How does a binder grip a surface that is charged in one place, greasy in the next, and edged with backbone in need of hydrogen bonds? That is the problem at this site on a YCII-related domain-containing protein from Actinomycetes, where a helix bearing acidic side chains lies beside aromatic residues and a strand. The binder is a nanobody.

Target sequence: MQYLISVIDNRTGSSTADEDAAIDAFNEQLVAGGHWVFAGGLSAPSDATVIDARGDGEPIFTDGPYLESKEHMAGFWVFEAPDLDVALKLAAAASKACNRRLEVRPFL

Starting nanobody: QVQLQESGGGLVQSGGSLRLSCAASRNDVRIIYLGWYRQAPGNQRELVASITSSGTTDYVDSVKGRFTISRDIAENTVYLQMNSLNPEDTAVYYCKGLLRFRGINDMYWGKGTQVTVSS

Predicted structure:
């Protein structure tokens, strides 16, 4: 089963060299343990565009993130894990490695 | 487009040596982790050697002391030096790497290179 791990931060590109090295090591462990699916860093929320093309009218494009918030999703992982207990253990290790709060959400 | 490319395979006599290379298709790609795998006919792919971003290496017992994995950061290339080859080392050799490109981290396979060791 797959889990989305959202990295929560109040700015983009704020990781230290030690954090980057710890993230690399954690990612290697995900691969070695068979838990690797995909991961990425995201640009600033100011680079976001909200698109609303619901209904019959013309599409609406609005600059900025969909929520005005002090914090935003700065990056993510997708884990492969047998259950939520394993996913949460991996997420705790990810949180230590990146020195950020994370949100774990199962895929449907 | 990000890809891994192996080279250096070929035919060699028993007891001989070969050096395989695995390179990323772009200079702006970071190799975080890379493993060399091999697949003999009728067998599954097996890990042979690996190297981490910190330079830590690991080997399966059957190649220990004979094979050496290394990397050249400037050329963005990972090597497998294979010494004291024997016919049981005959296989298609693949590299598989965890690569980072423009914020994206993902796993990529190379296309493989044939190594044939004659008696």
């Amino acid at each position: 089963m797959q889990y989305l791990i959202s990295v929560i931060d109040n700015r983009t590109g704020s990781s230290t060299a030690d954090e980057d090295a710890a993230i690399d090591a954690f990612n290697e462990q995900l691969v070695a343990g068979g838990h690797w699916v995909f991961a990425g860093g995201l640009s600033a929320p100011s680079d976001a565009t909200v698109i609303d093309a619901r209904g019959d009218g013309e599409p609406i494009f609005t600059d900025g993130p969909y929520l005005e918030s002090k914090e935003h999703m700065a990056g993510f992982w997708v884990f492969e894990a047998p259950d939520l207990d394993v996913a949460l253990k991996l997420a705790a290790a990810a949180s230590k490695a990146c020195n950020r709060r994370l949100e774990v959400r199962p895929f449907l | 487009q990000v890809q891994l490319q192996e080279s250096g395979g070929g035919l060699v006599q028993s007891g001989g040596s070969l050096r395989l290379s695995c390179a990323a298709s772009r200079n702006d790609v970071r190799i975080i982790y890379l493993g060399w795998y091999r697949q003999a006919p009728g067998n599954q792919r097996e890990l042979v050697a690996s190297i981490t971003s910190s330079g830590t290496t690991d080997y399966v017992d059957s190649v220990k002391g004979r094979f050496t994995i290394s990397r050249d950061i400037a050329e963005n290339t990972v090597y497998l030096q294979m010494n004291s080859l024997n016919p049981e080392d005959t296989a298609v050799y693949y590299c598989k790497g965890l690569l980072r490109f423009r914020g994206i981290n993902d796993m990529y396979w190379g296309k493989g290179t044939q190594v044939t060791v004659s008696s």

Residues are numbered sequentially along each chain, not by an antibody scheme. All structures and binding effects here are model predictions, and experiments might show something different.

At the start, the binder's CDR1 and CDR2 loops face D24, E28 and V31 on the target's helix. CDR3 also touches that helix, covers the target's W36 and F38, and forms backbone hydrogen bonds with its strand at A39 and G41. Each mutant is made from, and compared with, the current lead: the best design so far, initially the starting nanobody.

## Mutant 1: N105A

Would N105A be considered an affinity-maturing change?

Prediction: No, it erodes the modelled affinity.

N105, in the binder's CDR3, rests against target W36 and A39 and shares a backbone hydrogen bond with A39. With alanine, no reliable binding geometry emerges. Alanine has the same backbone groups, so the likelier problem is too little side chain to pack. The starting design remains the current lead.

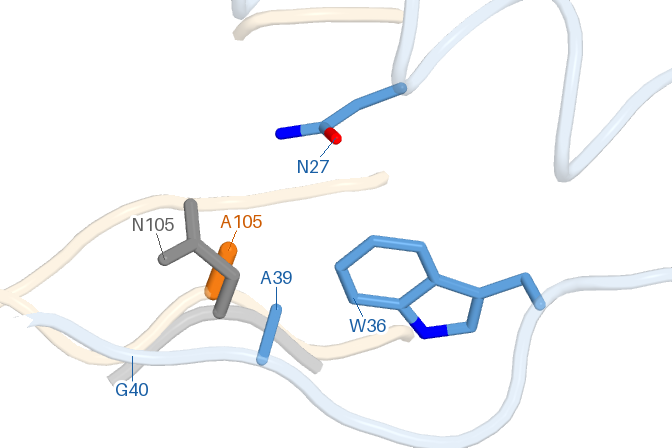
N105A near target N27, W36, A39 and G40, with the old side chain gray, the new one orange and target residues blue. Only one of the repeated predictions is pictured each time, with dashes for its possible hydrogen bonds; the text follows the consensus of the predictions, so the two can differ.

## Mutant 2: N105I

What is the consequence of N105I for target engagement?

Prediction: Probably stronger engagement.

Isoleucine keeps the packing on target W36 and A39, along with the backbone hydrogen bond. Elsewhere, binder R100 loses its salt bridge to target D24. A side chain branched close to the backbone suits a strand-like conformation, which may outweigh that loss. N105I joins the current lead.

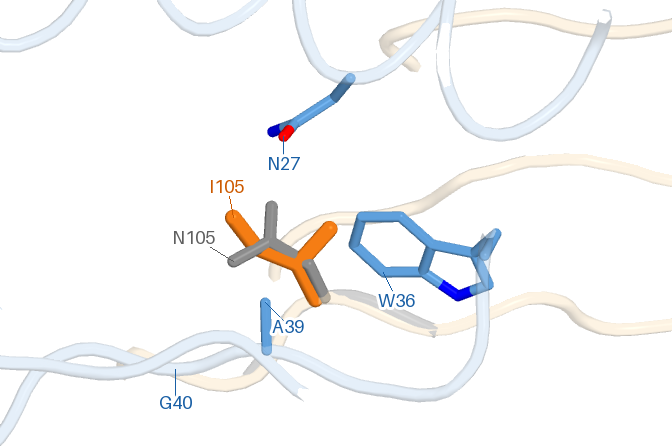
N105I beside target N27, W36, A39 and G40.

## Mutant 3: T52S/D106E

Suppose T52S/D106E were present. Would the nanobody become a poorer binder?

Prediction: Yes, it is expected to be a poorer one.

In CDR2, binder T52 leans on target E28, which the smaller serine only grazes. In CDR3, glutamate at 106 meets target F38 as aspartate does. Binder Y33 gains packing on target E28, apparently too little to compensate. Either change could be responsible, and neither is kept.

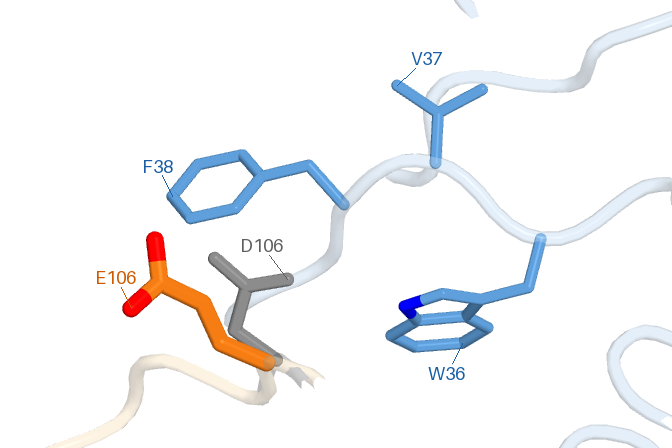
D106E with target W36, V37 and F38.

## Mutant 4: I32F/L99V

Would I32F/L99V count as an affinity-maturing pair?

Prediction: No, predicted affinity falls sharply.

The binder's I32, in CDR1, lies against target D24 and E28, while its L99, in CDR3, has no steady target contact. The mutant cannot be placed on the target with confidence. Phenylalanine may crowd the helix, or valine may reshape CDR3, but the pair cannot separate these ideas. Both are dropped.

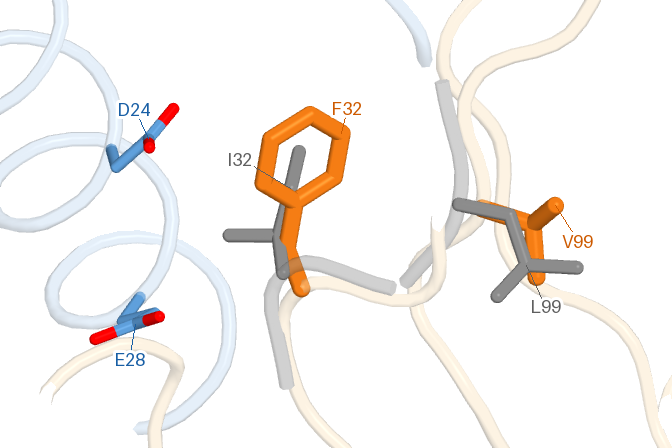
I32F/L99V with target D24 and E28.

## Mutant 5: T52R

What does T52R do to target engagement?

Prediction: Probably much weaker engagement.

Binder T52 touches target E28, so arginine looks like a chance for a salt bridge. Yet the modelled complex becomes uncertain. Opposite charges help only when the geometry lets them meet, and arginine may be too long for this spot. Threonine stays.

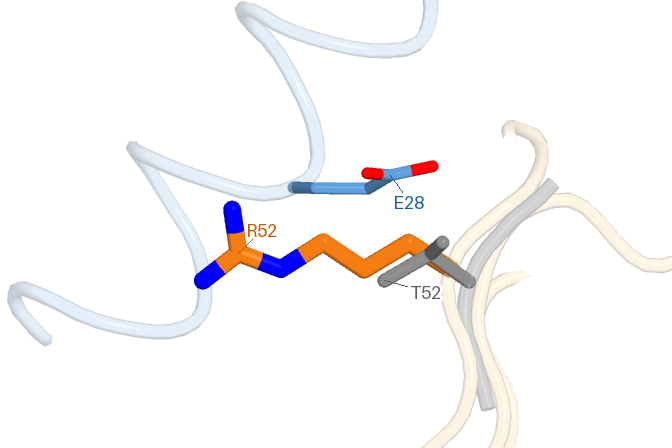
T52R next to target E28.

## Mutant 6: L98N

With L98N present, would the nanobody bind more poorly?

Prediction: Yes, it is expected to bind far more poorly.

L98, in the binder's CDR3, nestles among target N27, V31 and W36. Asparagine is not much smaller, but it yields no convincing complex. Burying an amide against valine and tryptophan plausibly costs hydrogen bonds to water that this patch cannot replace. The current lead keeps leucine.

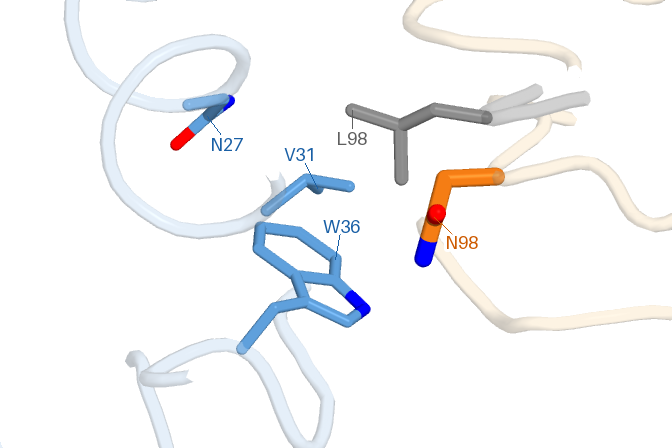
L98N among target N27, V31 and W36.

## Mutant 7: L98M/I105R

Would L98M/I105R mature affinity?

Prediction: No, it badly erodes computed affinity.

Binder L98 and I105 both touch target W36, and with both replaced the binding mode is unresolved. Methionine is more flexible than leucine, and arginine brings length and charge to a position held by a compact residue. Either could do the damage, and neither goes forward.

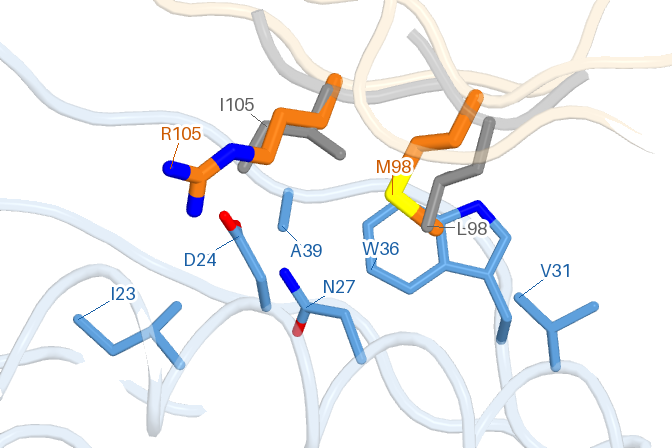
L98M/I105R with target I23, D24, N27, V31, W36 and A39.

## Mutant 8: L98G

How would L98G affect target engagement?

Prediction: Probably far weaker engagement.

Glycine removes the whole side chain that spans target N27, V31 and W36, and no dependable arrangement of the two proteins remains. A gap in the interface and a floppier CDR3 are both reasonable explanations. The change is discarded.

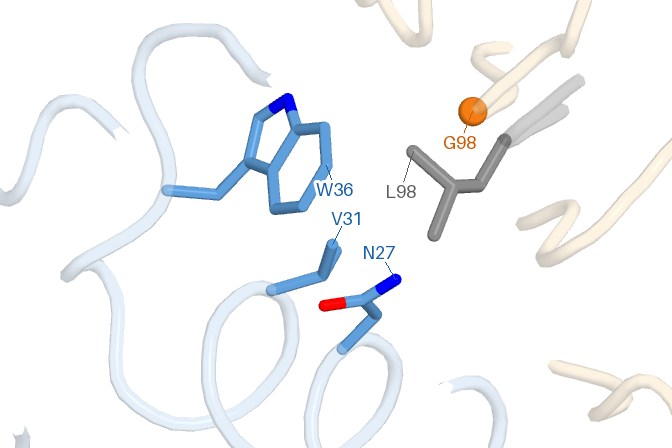
L98G facing target N27, V31 and W36.

## Mutant 9: M107Y

Suppose the nanobody carried M107Y. Would it be a poorer binder?

Prediction: Yes, a much poorer one in the model.

In the current lead, M107 of CDR3 sits against target V31. The tyrosine version has no trustworthy bound structure to inspect. Methionine can bend to fit, whereas a rigid ring may need more room than this site offers. Methionine is retained.

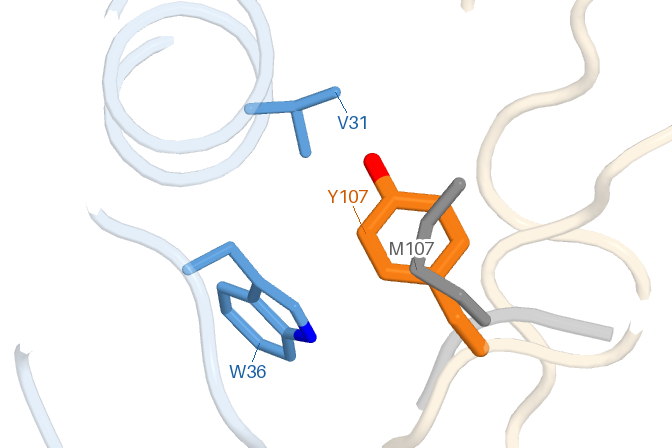
M107Y near target V31 and W36.

## Mutant 10: Y33H/I105T

Would Y33H/I105T be considered affinity-maturing?

Prediction: Yes, it matures predicted affinity by a large margin.

In CDR1, binder Y33 only brushes target E28 and V31. Histidine both packs against E28 and hydrogen bonds to it, as its ring NH is well suited to do. Threonine at 105 gives up packing on target A39 but keeps the backbone bond to it and the contact with target W36. Binder D106 also gains a hydrogen bond to that tryptophan.

The new hydrogen bonds may explain the gain, though neither change can claim it alone. Both enter the current lead.

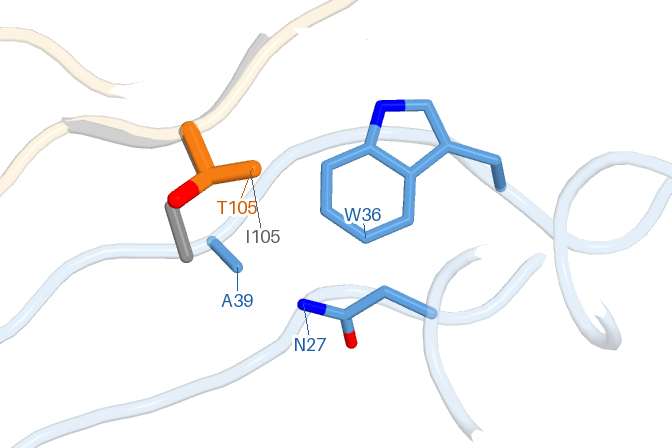
I105T with target N27, W36 and A39.

## Mutant 11: I32Q

What is the consequence of I32Q for target engagement?

Prediction: Probably much weaker engagement.

Where binder I32 packs against target D24 and E28, glutamine only skims those two and target N27. The neighboring binder H33 also loses its hydrogen bond to E28. Isoleucine may cover the carbon portions of the acidic side chains and help hold that bond in place. It stays.

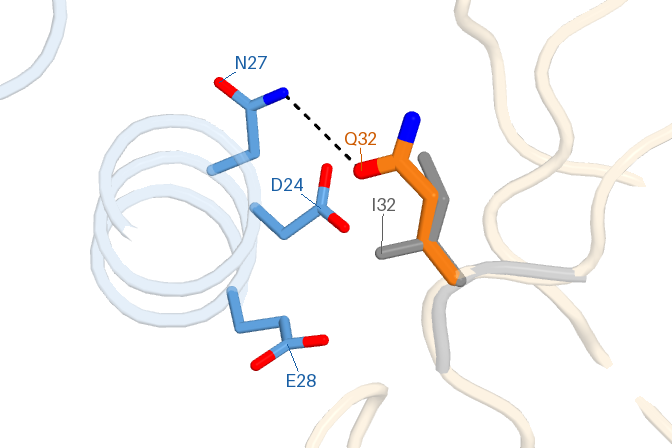
I32Q alongside target D24, N27 and E28.

## Mutant 12: T52N/D106Y

If T52N/D106Y were present, would binding suffer?

Prediction: Yes, modelled binding is far poorer.

Binder T52 now makes only glancing contact with target E28, while binder D106 hydrogen bonds to target W36 and lies against F38. The mutant's position on the target is uncertain. Swapping that aspartate for a bulky ring is a plausible cause, but T52N may contribute too. Both are left behind.

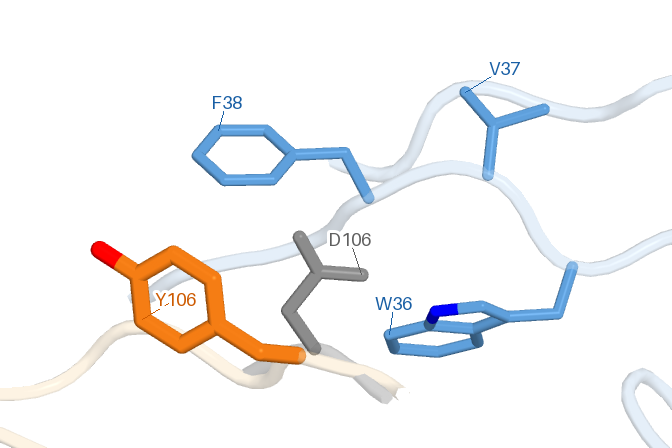
D106Y beside target W36, V37 and F38.

## Mutant 13: G103Y

Is G103Y an affinity-maturing change?

Prediction: No, expected affinity drops steeply.

G103, in the binder's CDR3, pairs backbone to backbone with target G41. With tyrosine, the model settles on no credible complex. Glycine allows close approach and unusual backbone angles, either of which may matter here. The current lead is unchanged.

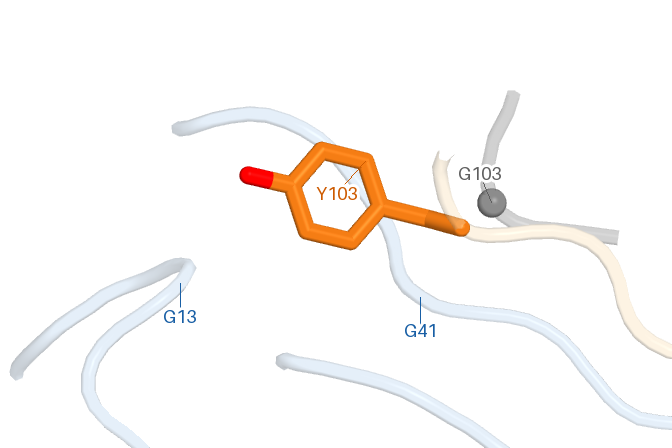
G103Y with target G13 and G41.

## Mutant 14: M107L

What would M107L mean for target engagement?

Prediction: Probably stronger engagement.

In the current lead, binder M107 touches target V31 and W36. Leucine touches the same pair, so the contacts alone do not explain the gain. It may fit more snugly, or lose less freedom on binding than flexible methionine. M107L is carried forward.

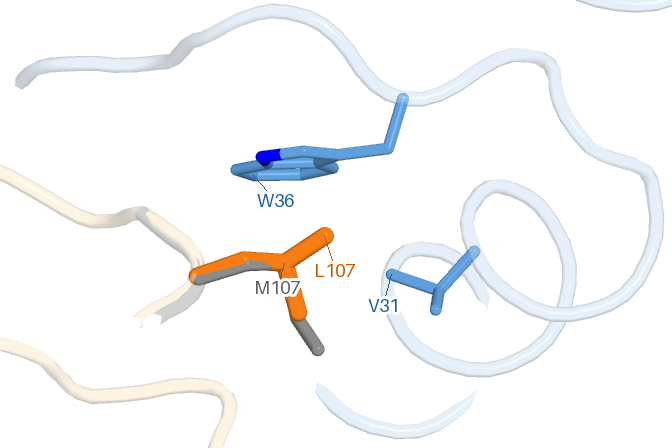
M107L against target V31 and W36.

## Mutant 15: L107W

Suppose L107W were present. Would the nanobody become a poorer binder?

Prediction: Yes, it is predicted to be a far poorer one.

Leucine's fit against target V31 and W36 gives way to an ill-defined complex. Together with the tyrosine result, this suggests room for an aliphatic chain at binder position 107, but not for a large ring. Leucine remains.

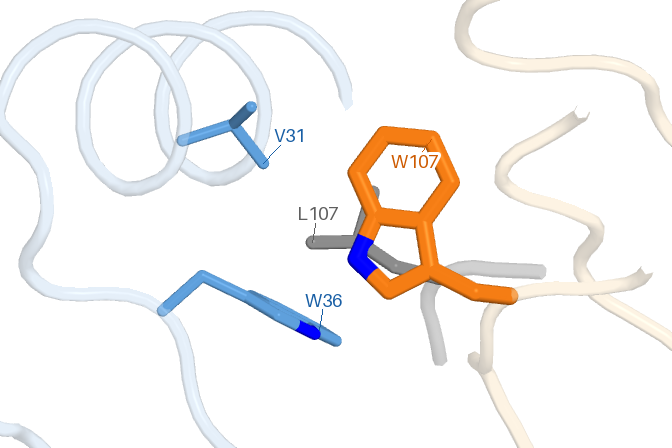
L107W beside target V31 and W36.

## Mutant 16: L98V/G103S

Would L98V/G103S mature affinity?

Prediction: No, it severely erodes modelled affinity.

Valine shortens the binder's reach toward target N27, V31 and W36, and serine adds a side chain where the backbone meets target G41. No clear binding mode survives. Both positions have been sensitive on their own, so the blame cannot be assigned to one. Neither change is adopted.

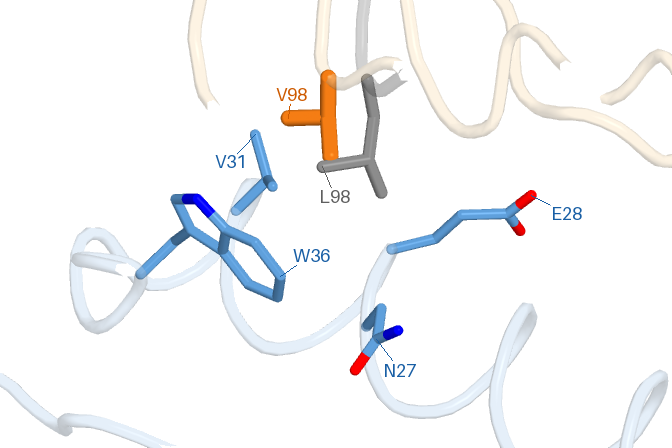
L98V with target N27, E28, V31 and W36.

## Mutant 17: G103D

How does G103D affect target engagement?

Prediction: Probably far weaker engagement.

Aspartate preserves the backbone hydrogen bond to target G41 and even adds packing there, while binder S53 loses its packing on target D24. These shifts hardly explain so large a drop. Backbone strain or a partly buried charge might. Glycine is kept.

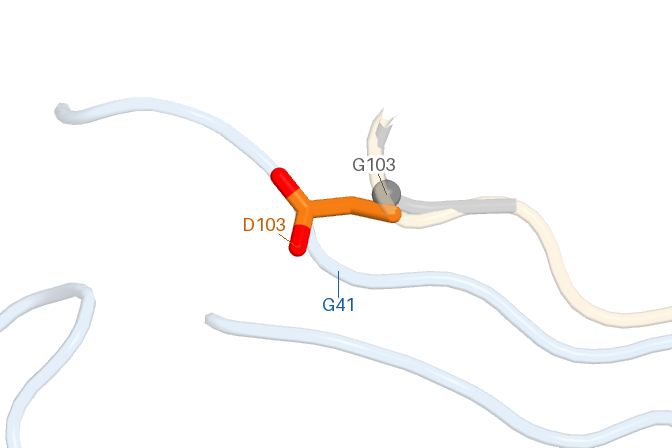
G103D next to target G41.

## What this target wants

The best design overall carries Y33H/N105T/M107L relative to the start. It is predicted to bind far better than the starting nanobody, and its interface is modelled with confidence.

Final nanobody: QVQLQESGGGLVQSGGSLRLSCAASRNDVRIIHLGWYRQAPGNQRELVASITSSGTTDYVDSVKGRFTISRDIAENTVYLQMNSLNPEDTAVYYCKGLLRFRGITDLYWGKGTQVTVSS

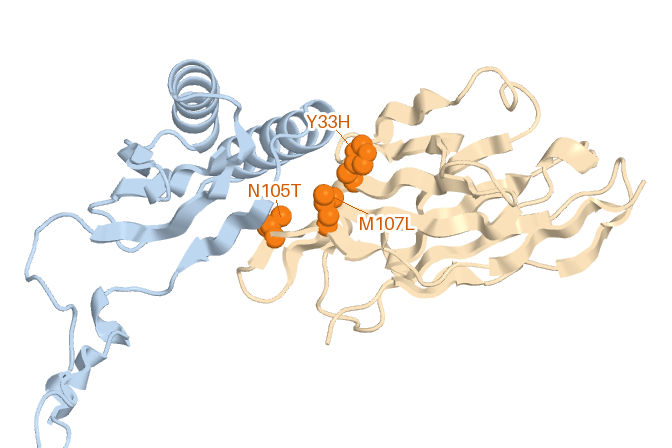
The whole final complex, with the target pale blue, the binder pale orange and side chains that differ from the start as orange spheres.

Against the target's acidic helix, the predictions favor close packing combined with hydrogen bond donors. Binder I32 covers target D24 and E28, binder H33 and S53 hydrogen bond to E28, and binder R30 forms a salt bridge with D24. Threonine remains the choice at binder position 52, where arginine fares badly despite its complementary charge.

Over target V31 and W36, they favor medium-sized aliphatic side chains, with leucine at both binder positions 98 and 107.

Along the target's strand, they favor backbone pairing through glycine at binder position 103 and a compact, branched residue at 105. Isoleucine helps there on its own, while threonine's support comes only in combination with H33. Binder I104 and D106 cover target F38, and the aspartate also hydrogen bonds to target W36.

The predictions argue against large rings at binder position 107, a polar or missing side chain at 98, glutamine at 32, alanine at 105, and replacing the glycine at 103.